# Editing a nanobody against a DUF2147 protein

The target is a DUF2147 domain-containing protein from Rhodospirillales.

Target sequence: MRILLLLALLAFPAAAQQRGLAIYDGSWVGMRTLQCRVGGRLQRERVTMTIRNGEVTVPGLLGDPELIGTVDARGEVRLPQFNTFGRGEGTIRGDHFEGEHMNRSRNCLMNYDLRREPAPARR

Starting nanobody, numbered sequentially along its chain: QVQLQESGGGLVQAGGSLRLSCAASGSIFSIRSMGWYRQAPGKQRELVAVIGRRLIMYADSVKGRFTISRDNAKNTVYLQMDSLRPEDTAVYYCNANTRVDLEEMYWGQGTQVTVSS

Co-folded model of the target and the binder:
């Protein structure tokens, strides 16, 4: 009885945490567009957002550090403010991510349109 | 395709207010952000304000004086311009940015705002 209770206690929290953390794991690839103070055209670049165990990593703009944020079990992504970047927010629905990120030092609103790549086939 | 129709420009005394409107039609569900640019004679077109799905950004020169807002039921974006200054004189252009259009933003025809001393 006592040994079974300890095993049951250890199982519950870990299982719930793993499901909420890993469900969005993968490489999310697509376009980041920049709408900045000057210009009549969007600047566009292809980017990869990586999610691993609920941690979100996104490349910075040229010369800027990598951005590290989170995703929750509901697919809500948050990129906290870091140096010259403002806050970023987005939502995952299925294999599609849409997000916004303000870069205050460059006066740009960035938009993300990314899709999760399939896992490579195992051999 | 997105069509943009602007209104609300005019002549106003310094310190006064105007509200610009921009109604969107067509493929409106693809719109990710809408906003306002302005162009004064002899100058480059510059961003004034943009409203995305969650975030709003203002040019430093208008922050605290201008407010962008959206009425989703009317698919319309507004620019409330308060404490107007002569240097705010410009043609104001509405724009829209969509997820499926990788070329250029969609633009309205522009509305003149003139602020006299």
């Amino acid at each position: 009885m006592r040994i079974l209770l300890l095993l049951a206690l250890l199982a519950f929290p870990a299982a719930a945490q793993q499901r909420g953390l890993a469900i969005y794991d993968g490489s999310w690839v697509g376009m980041r567009t920049l709408q900045c103070r000057v210009g009549g055209r969007l600047q566009r670049e292809r980017v990869t957002m990586t999610i691993r165990n609920g941690e979100v990593t996104v490349p910075g703009l040229l010369g800027d550090p990598e951005l590290i944020g989170t995703v929750d079990a509901r697919g809500e992504v948050r990129l906290p403010q870091f140096n010259t970047f403002g806050r970023g927010e987005g939502t995952i629905r299925g294999d599609h991510f849409e997000g916004e990120h303000m870069n205050r030092s460059r006066n740009c609103l960035m938009n993300y349109d990314l899709r999760r790549e399939p896992a490579p086939a195992r051999r | 395709q997105v069509q943009l129709q602007e209104s609300g420009g005019g002549l106003v005394q310094a310190g006064g207010s105007l509200r610009l409107s921009c109604a969107a039609s067509g493929s409106i569900f693809s719109i990710r952000s809408m906003g306002w640019y302005r162009q004064a004679p002899g100058k480059q077109r510059e961003l004034v304000a943009v409203i995305g799905r969650r975030l709003i950004m203002y040019a430093d020169s208008v922050k605290g004086r201008f407010t962008i807002s959206r009425d989703n039921a009317k698919n319309t974006v507004y620019l409330q311009m308060d404490s107007l200054r002569p240097e705010d004189t410009a043609v104001y252009y509405c724009n829209a940015n969509t997820r499926v259009d990788l070329e250029e933003m969609y633009w309205g025809q522009g509305t003149q705002v003139t602020v006299s001393s």

All structures and outcomes here are model predictions, and none has been checked in the lab.

1. What does removing a negative charge from CDR3 do? The edit is D101->N. The starting nanobody, our first incumbent, has no reliable placement on the target, so D101 has no known partners. Result: predicted affinity is essentially unchanged, and the incumbent stays. N101 makes no consistent contact, which suggests that this charge matters little here.

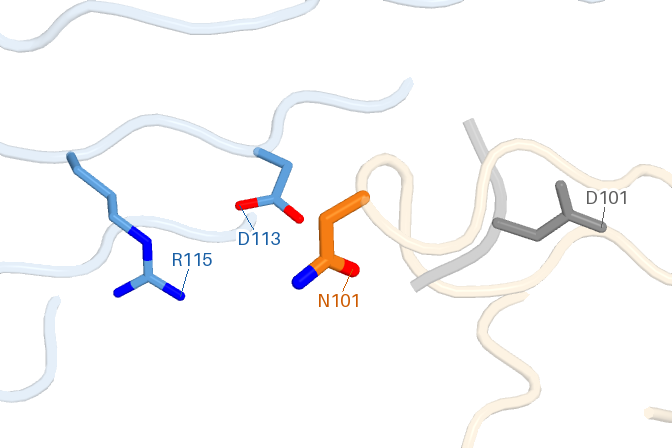
D101->N near target D113 and R115, with the old binder overlaid on the new pose; the old side chain is gray, the new one orange and target residues blue. In every panel, a dashed line is a polar contact in that particular model; a bond that most other predictions lack is treated as absent in the text.

2. How does a reworked CDR2 fare? This round combines V50->N, G52->K and R54->N, all at positions without established contacts. Result: predicted affinity falls, and the edits are dropped. The variant finds no settled position either, so contacts cannot explain the decline.

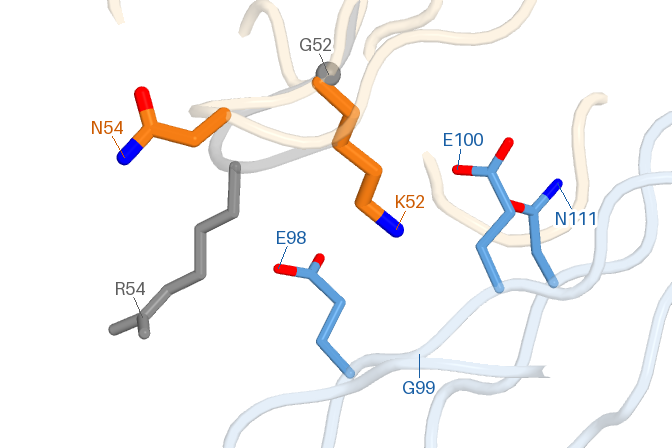
R54->N and G52->K near target E98, G99, E100 and N111, with the old binder overlaid.

3. What about making the nanobody more positive? G52->K adds a charge to CDR2 and D101->S removes an opposing one from CDR3; neither old residue has an assigned partner. Result: the pair scores below the incumbent and is discarded. Placement remains uncertain. Both lysine variants have lost ground, but the lysine has not been tried alone.

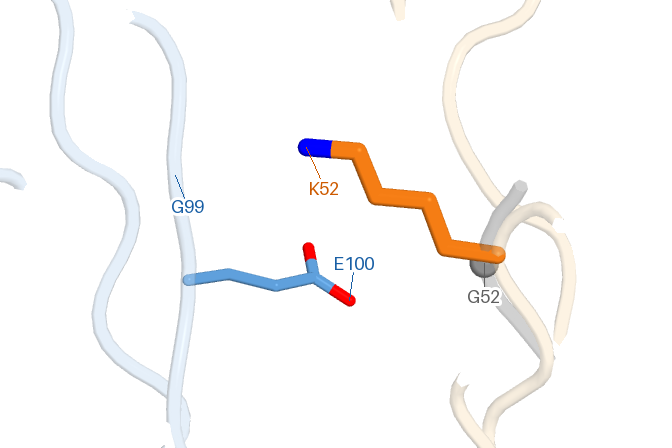
G52->K near target G99 and E100, with the old binder overlaid.

4. What happens when polar rings enter CDR2? V50->Y and L55->H arrive alongside R32->S in CDR1, replacing residues whose contacts are unknown. Result: predicted affinity decreases, so we keep the incumbent. With no trustworthy complex, the added bulk cannot be separated from the lost charge.

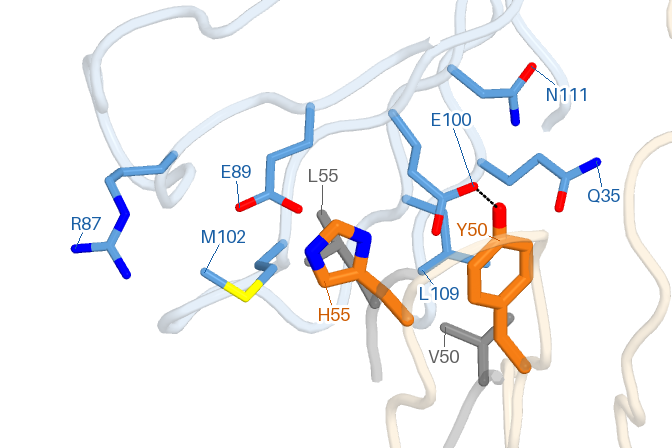
L55->H and V50->Y with target Q35, E100, M102, L109 and their neighbors.

5. Does the length of an acidic side chain matter? E103->D shortens a CDR3 residue with no defined partner by one carbon. Result: predicted affinity holds about level, and the edit is not kept. D103 rests against target R44 and forms a salt bridge with it. That favorable charge pair apparently adds little overall.

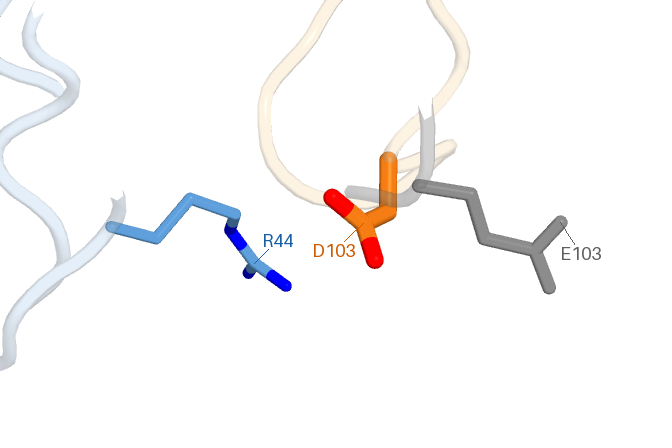
E103->D beside target R44.

6. How does lysine behave at the base of CDR3? N95->K replaces a short, neutral amide whose contacts are unresolved. Result: the edit is predicted to destabilize the complex and is set aside. No dependable pose emerges, leaving open whether length or charge is responsible.

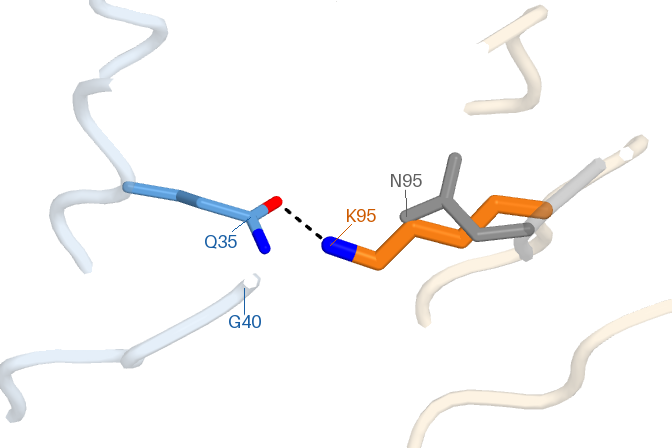
N95->K with target Q35 and G40.

7. What does trimming the start of CDR2 do? V50->A removes two methyl groups from a residue with no known target partner. Result: predicted affinity falls, and valine stays. The variant cannot be placed reliably. Valine suits beta strands better than alanine does, so the cost could lie within the nanobody itself.

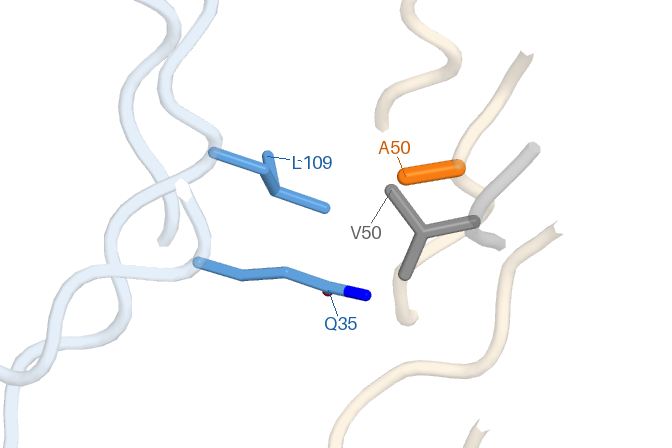
V50->A with target Q35 and L109.

8. What comes of reshaping side chains while keeping their character? S33->Q lengthens a polar CDR1 residue, while L55->V and M57->I put branched hydrophobic residues in CDR2. None of the originals has mapped contacts. Result: the trio scores below the incumbent and goes no further. Its position is unresolved, and the loss cannot be assigned to any one edit.

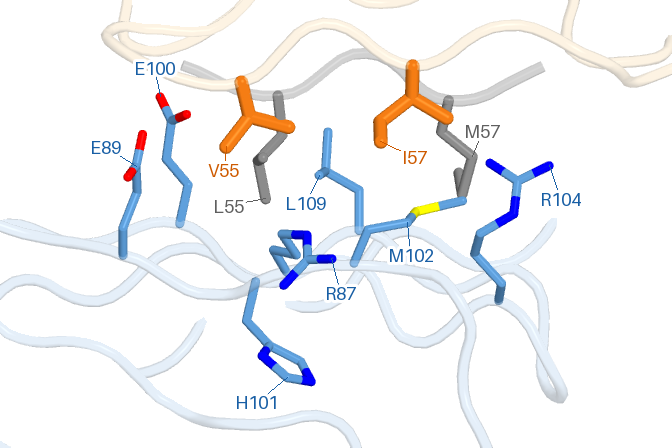
L55->V and M57->I with target E100, H101, M102, L109 and nearby residues.

9. How does a less polar CDR3 compare? D101->T removes a charge and L102->F adds an aromatic ring, both where the incumbent's contacts are undefined. Result: predicted affinity decreases, and both edits are dropped. There is no credible interface to show why.

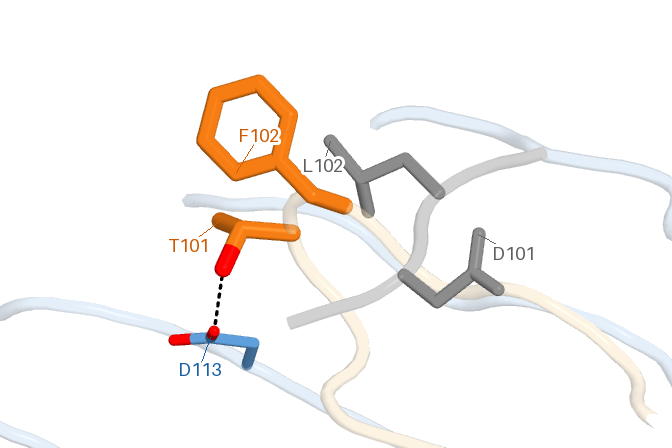
D101->T and L102->F near target D113, with the old binder overlaid.

10. What if CDR2 gives up its glycine and one arginine? The edits are G52->Q and R54->L, again with no old contacts to go on. Result: predicted affinity probably falls, though this call is less certain, and the incumbent stands. The pose is still undetermined. Losing glycine's flexibility or arginine's charge might each carry a cost.

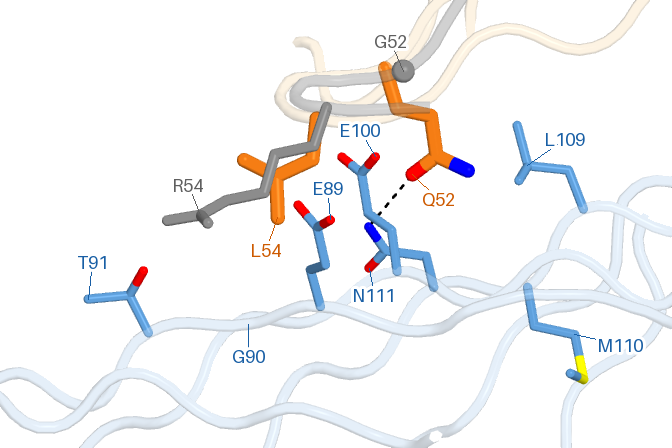
R54->L and G52->Q with target E89, E100, L109, N111 and their neighbors.

11. What do aromatic residues in both CDR1 and CDR2 do? S33->Y and L55->F come with V50->T, which keeps valine's shape but adds a hydroxyl. The old residues have no identifiable partners. Result: the set is predicted to destabilize the complex and is not adopted. The rings bring no well-defined pose, so the cause stays unclear.

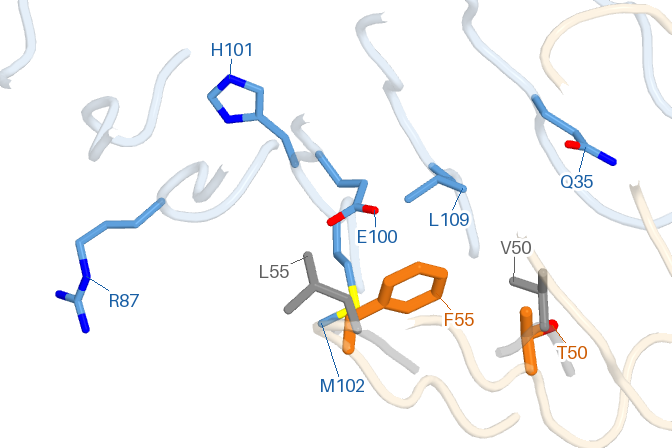
L55->F and V50->T with target Q35, E100, M102, L109 and nearby residues.

12. How does histidine in CDR2 pair with a less positive CDR3? G52->H and R99->N alter two positions with no established contacts. Result: this variant scores below the incumbent, which stays. Its placement is unreliable too. Every replacement of G52 so far has accompanied a likely or clear decline, though always alongside other edits.

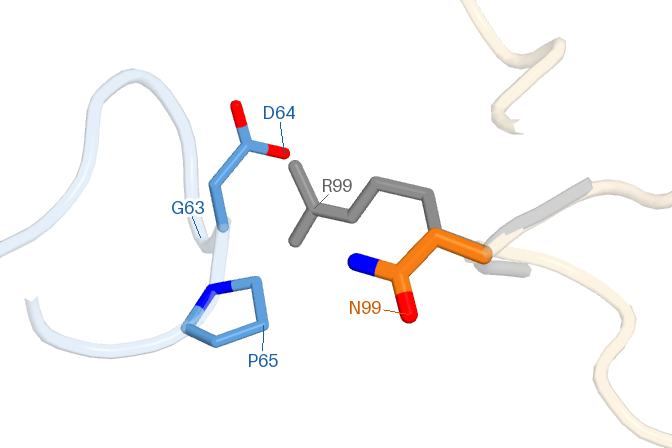
R99->N near target G63, D64 and P65, with the old binder overlaid.

13. What happens when rings replace an arginine and an amide? R53->H changes CDR2 and N95->Y changes CDR3, where the old partners are unknown. Result: predicted affinity decreases, and neither edit is kept. No firm pose explains this, although both larger residues tried at binder position 95 have now appeared in lower-scoring designs.

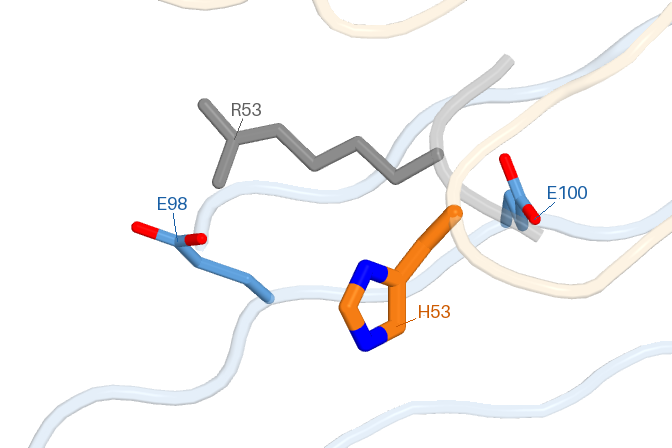
R53->H with target E98 and E100.

14. How does a larger hydrophobic residue do at the start of CDR2? V50->F is made alone, on a valine still without assigned contacts. Result: predicted affinity falls, and the incumbent remains. The complex is again unresolved. Since shrinking and enlarging this residue both cost something, valine's size and shape may suit the position.

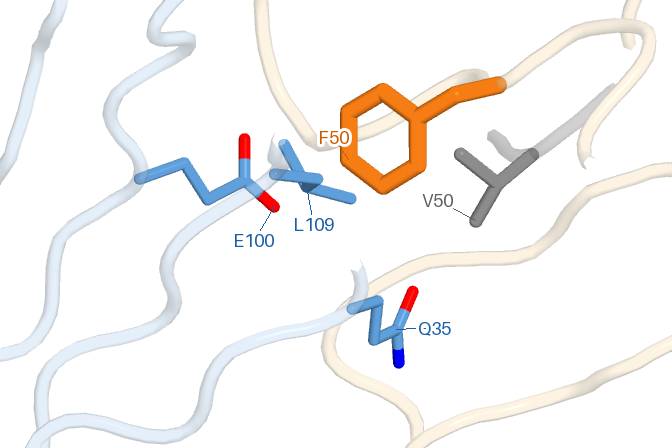
V50->F with target Q35, E100 and L109.

15. What do an amide in CDR1 and a proline in CDR3 do together? S33->N and M105->P replace two residues that have no settled contacts. Result: predicted affinity rises sharply, and this design becomes the incumbent.

The nanobody now has a defined pose. N33 hydrogen-bonds to target Q35 and N111 and lies against L109, all on beta strands, while P105 touches target L42 in a loop. Asparagine can both donate and accept hydrogen bonds, which plausibly suits the two target amides. Proline may also stiffen CDR3, and this round cannot divide the credit.

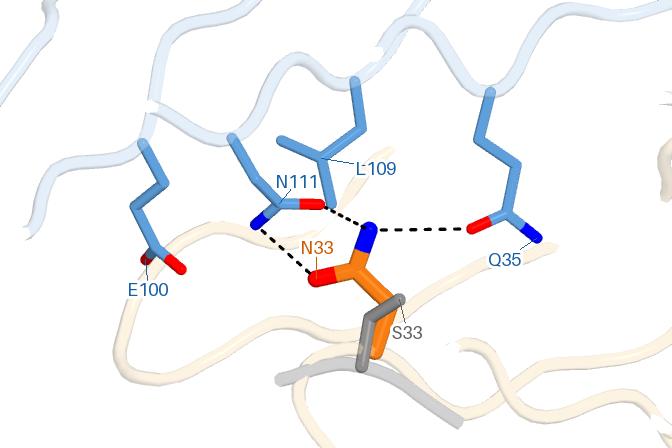
S33->N with target Q35, E100, L109 and N111.

16. How does the incumbent respond to two neighboring CDR1 edits? R32->M replaces an arginine lying against target N111. N33->S restores serine in place of the asparagine that bonds to target Q35 and N111 and touches L109. Result: predicted affinity falls steeply, and both edits are rejected.

The defined pose disappears even though P105 remains. Serine may be too short to bridge the two target amides, but the simultaneous loss of R32 prevents a clean test.

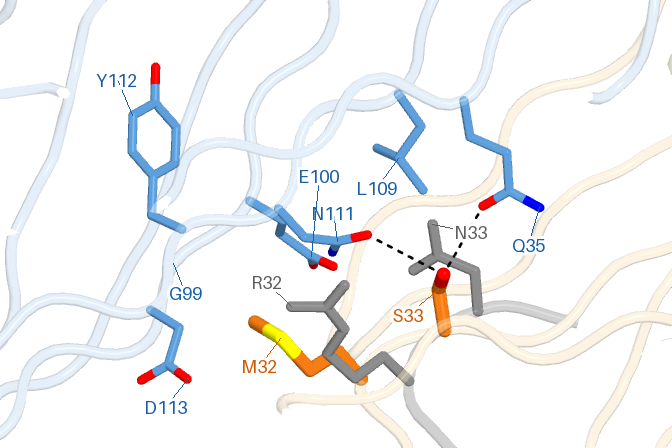
N33->S and R32->M with target Q35, L109, N111 and surrounding residues.

17. What does swapping a flexible hydrophobic residue for a branched one do? M57->I changes a CDR2 residue that contacts target M102, N107, C108 and L109. Result: the edit is predicted to stabilize the complex, giving a new incumbent.

I57 keeps M102, C108 and L109 but loses N107. Elsewhere, binder V50 now touches target Q35, binder L55 meets target M102, and binder Y58 forms a backbone hydrogen bond with target N107. The more rigid isoleucine probably helps CDR2 settle against this largely hydrophobic patch. The same edit was part of the lower-scoring trio in round 8, where its companions or the lack of a defined pose may have masked its value.

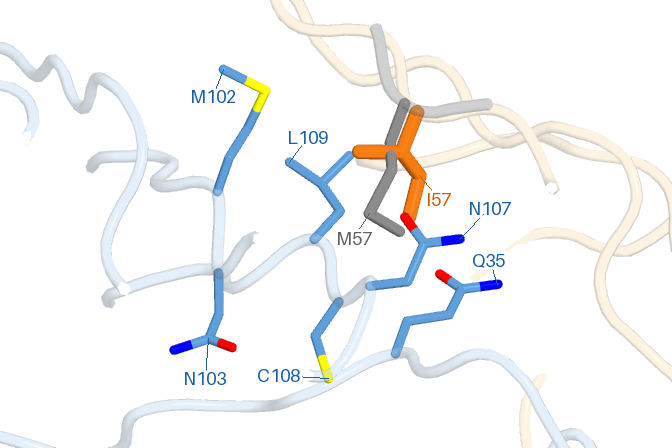
M57->I with target Q35, M102, N103, N107, C108 and L109.

18. What follows from two hydrophobic replacements and a shorter acid? The edits are R32->F, G52->I and E103->D. In the incumbent, R32 touches target N111, and G52 only grazes target E100 and L109. E103 makes a salt bridge with target R41 and a backbone-to-backbone hydrogen bond with L42. Result: the variant scores far below the incumbent and is discarded.

The nanobody loses its defined placement. Isoleucine may crowd a spot where glycine just fits, and phenylalanine lacks arginine's charge. E103->D was neutral in round 5, but in a different background, so any of the three could contribute.

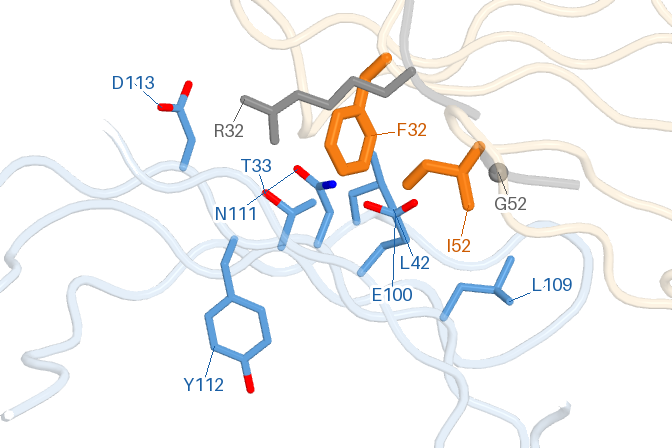
R32->F and G52->I with target E100, L109, N111, D113 and nearby residues.

19. How does a more hydrophobic CDR3 fare? The edits are N97->V, E103->W and P105->M. N97 hydrogen-bonds to target Q35 and N111 and touches L42, E103 pairs with target R41 and the L42 backbone, and P105 rests on L42. Result: predicted affinity increases, and all three edits are carried forward.

V97 gives up the hydrogen bonds but stays against L42. W103 covers target M31, T33, N111 and D113 and makes a backbone hydrogen bond with R44, while M105 reaches Q35, R41 and L42. Binder R99 gains a salt bridge with target D113, though it also approaches the like-charged R115, and I57 regains N107. Binder R32 leaves N111, and framework Y37 loses its contacts with target C36 and G40.

Broader packing, including tryptophan's flat ring across the strands, plausibly outweighs the lost polar bonds, although no edit is isolated. Methionine's return at position 105 also shows that the proline is dispensable in this background.

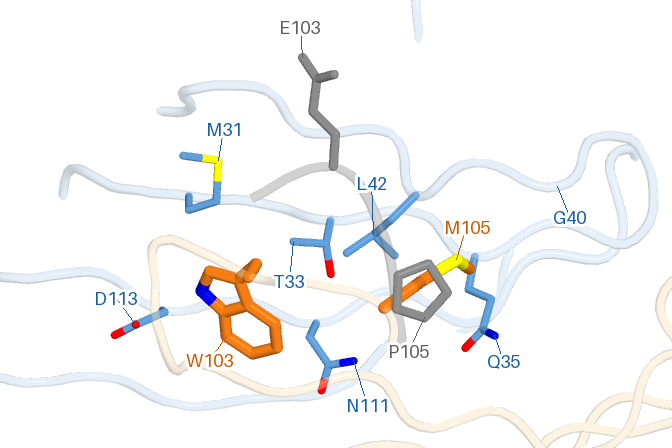
E103->W and P105->M with target M31, T33, Q35, L42, N111 and D113, with the old binder overlaid.

The best design overall comes from round 19. It carries S33->N, M57->I, N97->V and E103->W, has a confidently modelled interface, and scores far above the start in predicted affinity.

Final nanobody: QVQLQESGGGLVQAGGSLRLSCAASGSIFSIRNMGWYRQAPGKQRELVAVIGRRLIIYADSVKGRFTISRDNAKNTVYLQMDSLRPEDTAVYYCNAVTRVDLWEMYWGQGTQVTVSS

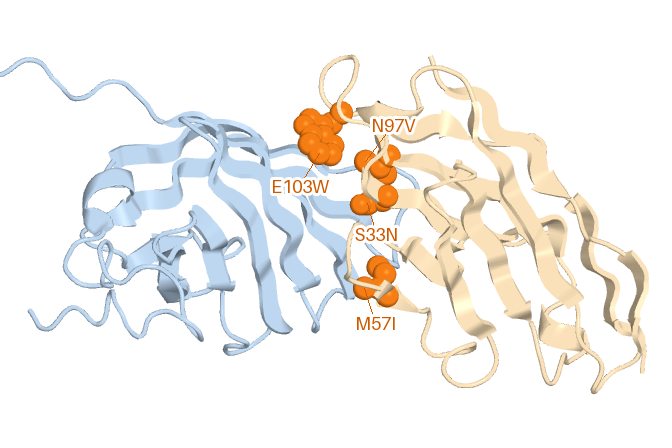
The final complex, with the target pale blue, the binder pale orange and side chains that differ from the start shown as orange spheres.

So what does this target want from a binder? The predictions favor a polar center with hydrophobic packing on either side. At the center, binder N33 bridges target Q35 and N111, while binder Y37 and N95 also hydrogen-bond to Q35 and V50 rests against it. A short amide at position 33 appears in every improved design.

On one side, the models favor aliphatic CDR2 residues, L55 and I57, against target M102 and L109, with isoleucine at 57 the only gain traced to a single edit. On the other, they favor a hydrophobic CDR3 set: V97 and M105 against target L42, and a broad aromatic, W103, over target M31, T33, N111 and D113.

Complementary charges complete the modelled interface. Binder R53 and R54 pair with target E89, binder R32 and R99 with target E98, R99 also with target D113, and binder E104 with target R44.

The predictions argue against resizing V50 or putting lysine at 95, though those edits were tried before a pose emerged. They also discourage adding a side chain at G52 or removing the interface arginines, with the caveat that those edits always came in combination.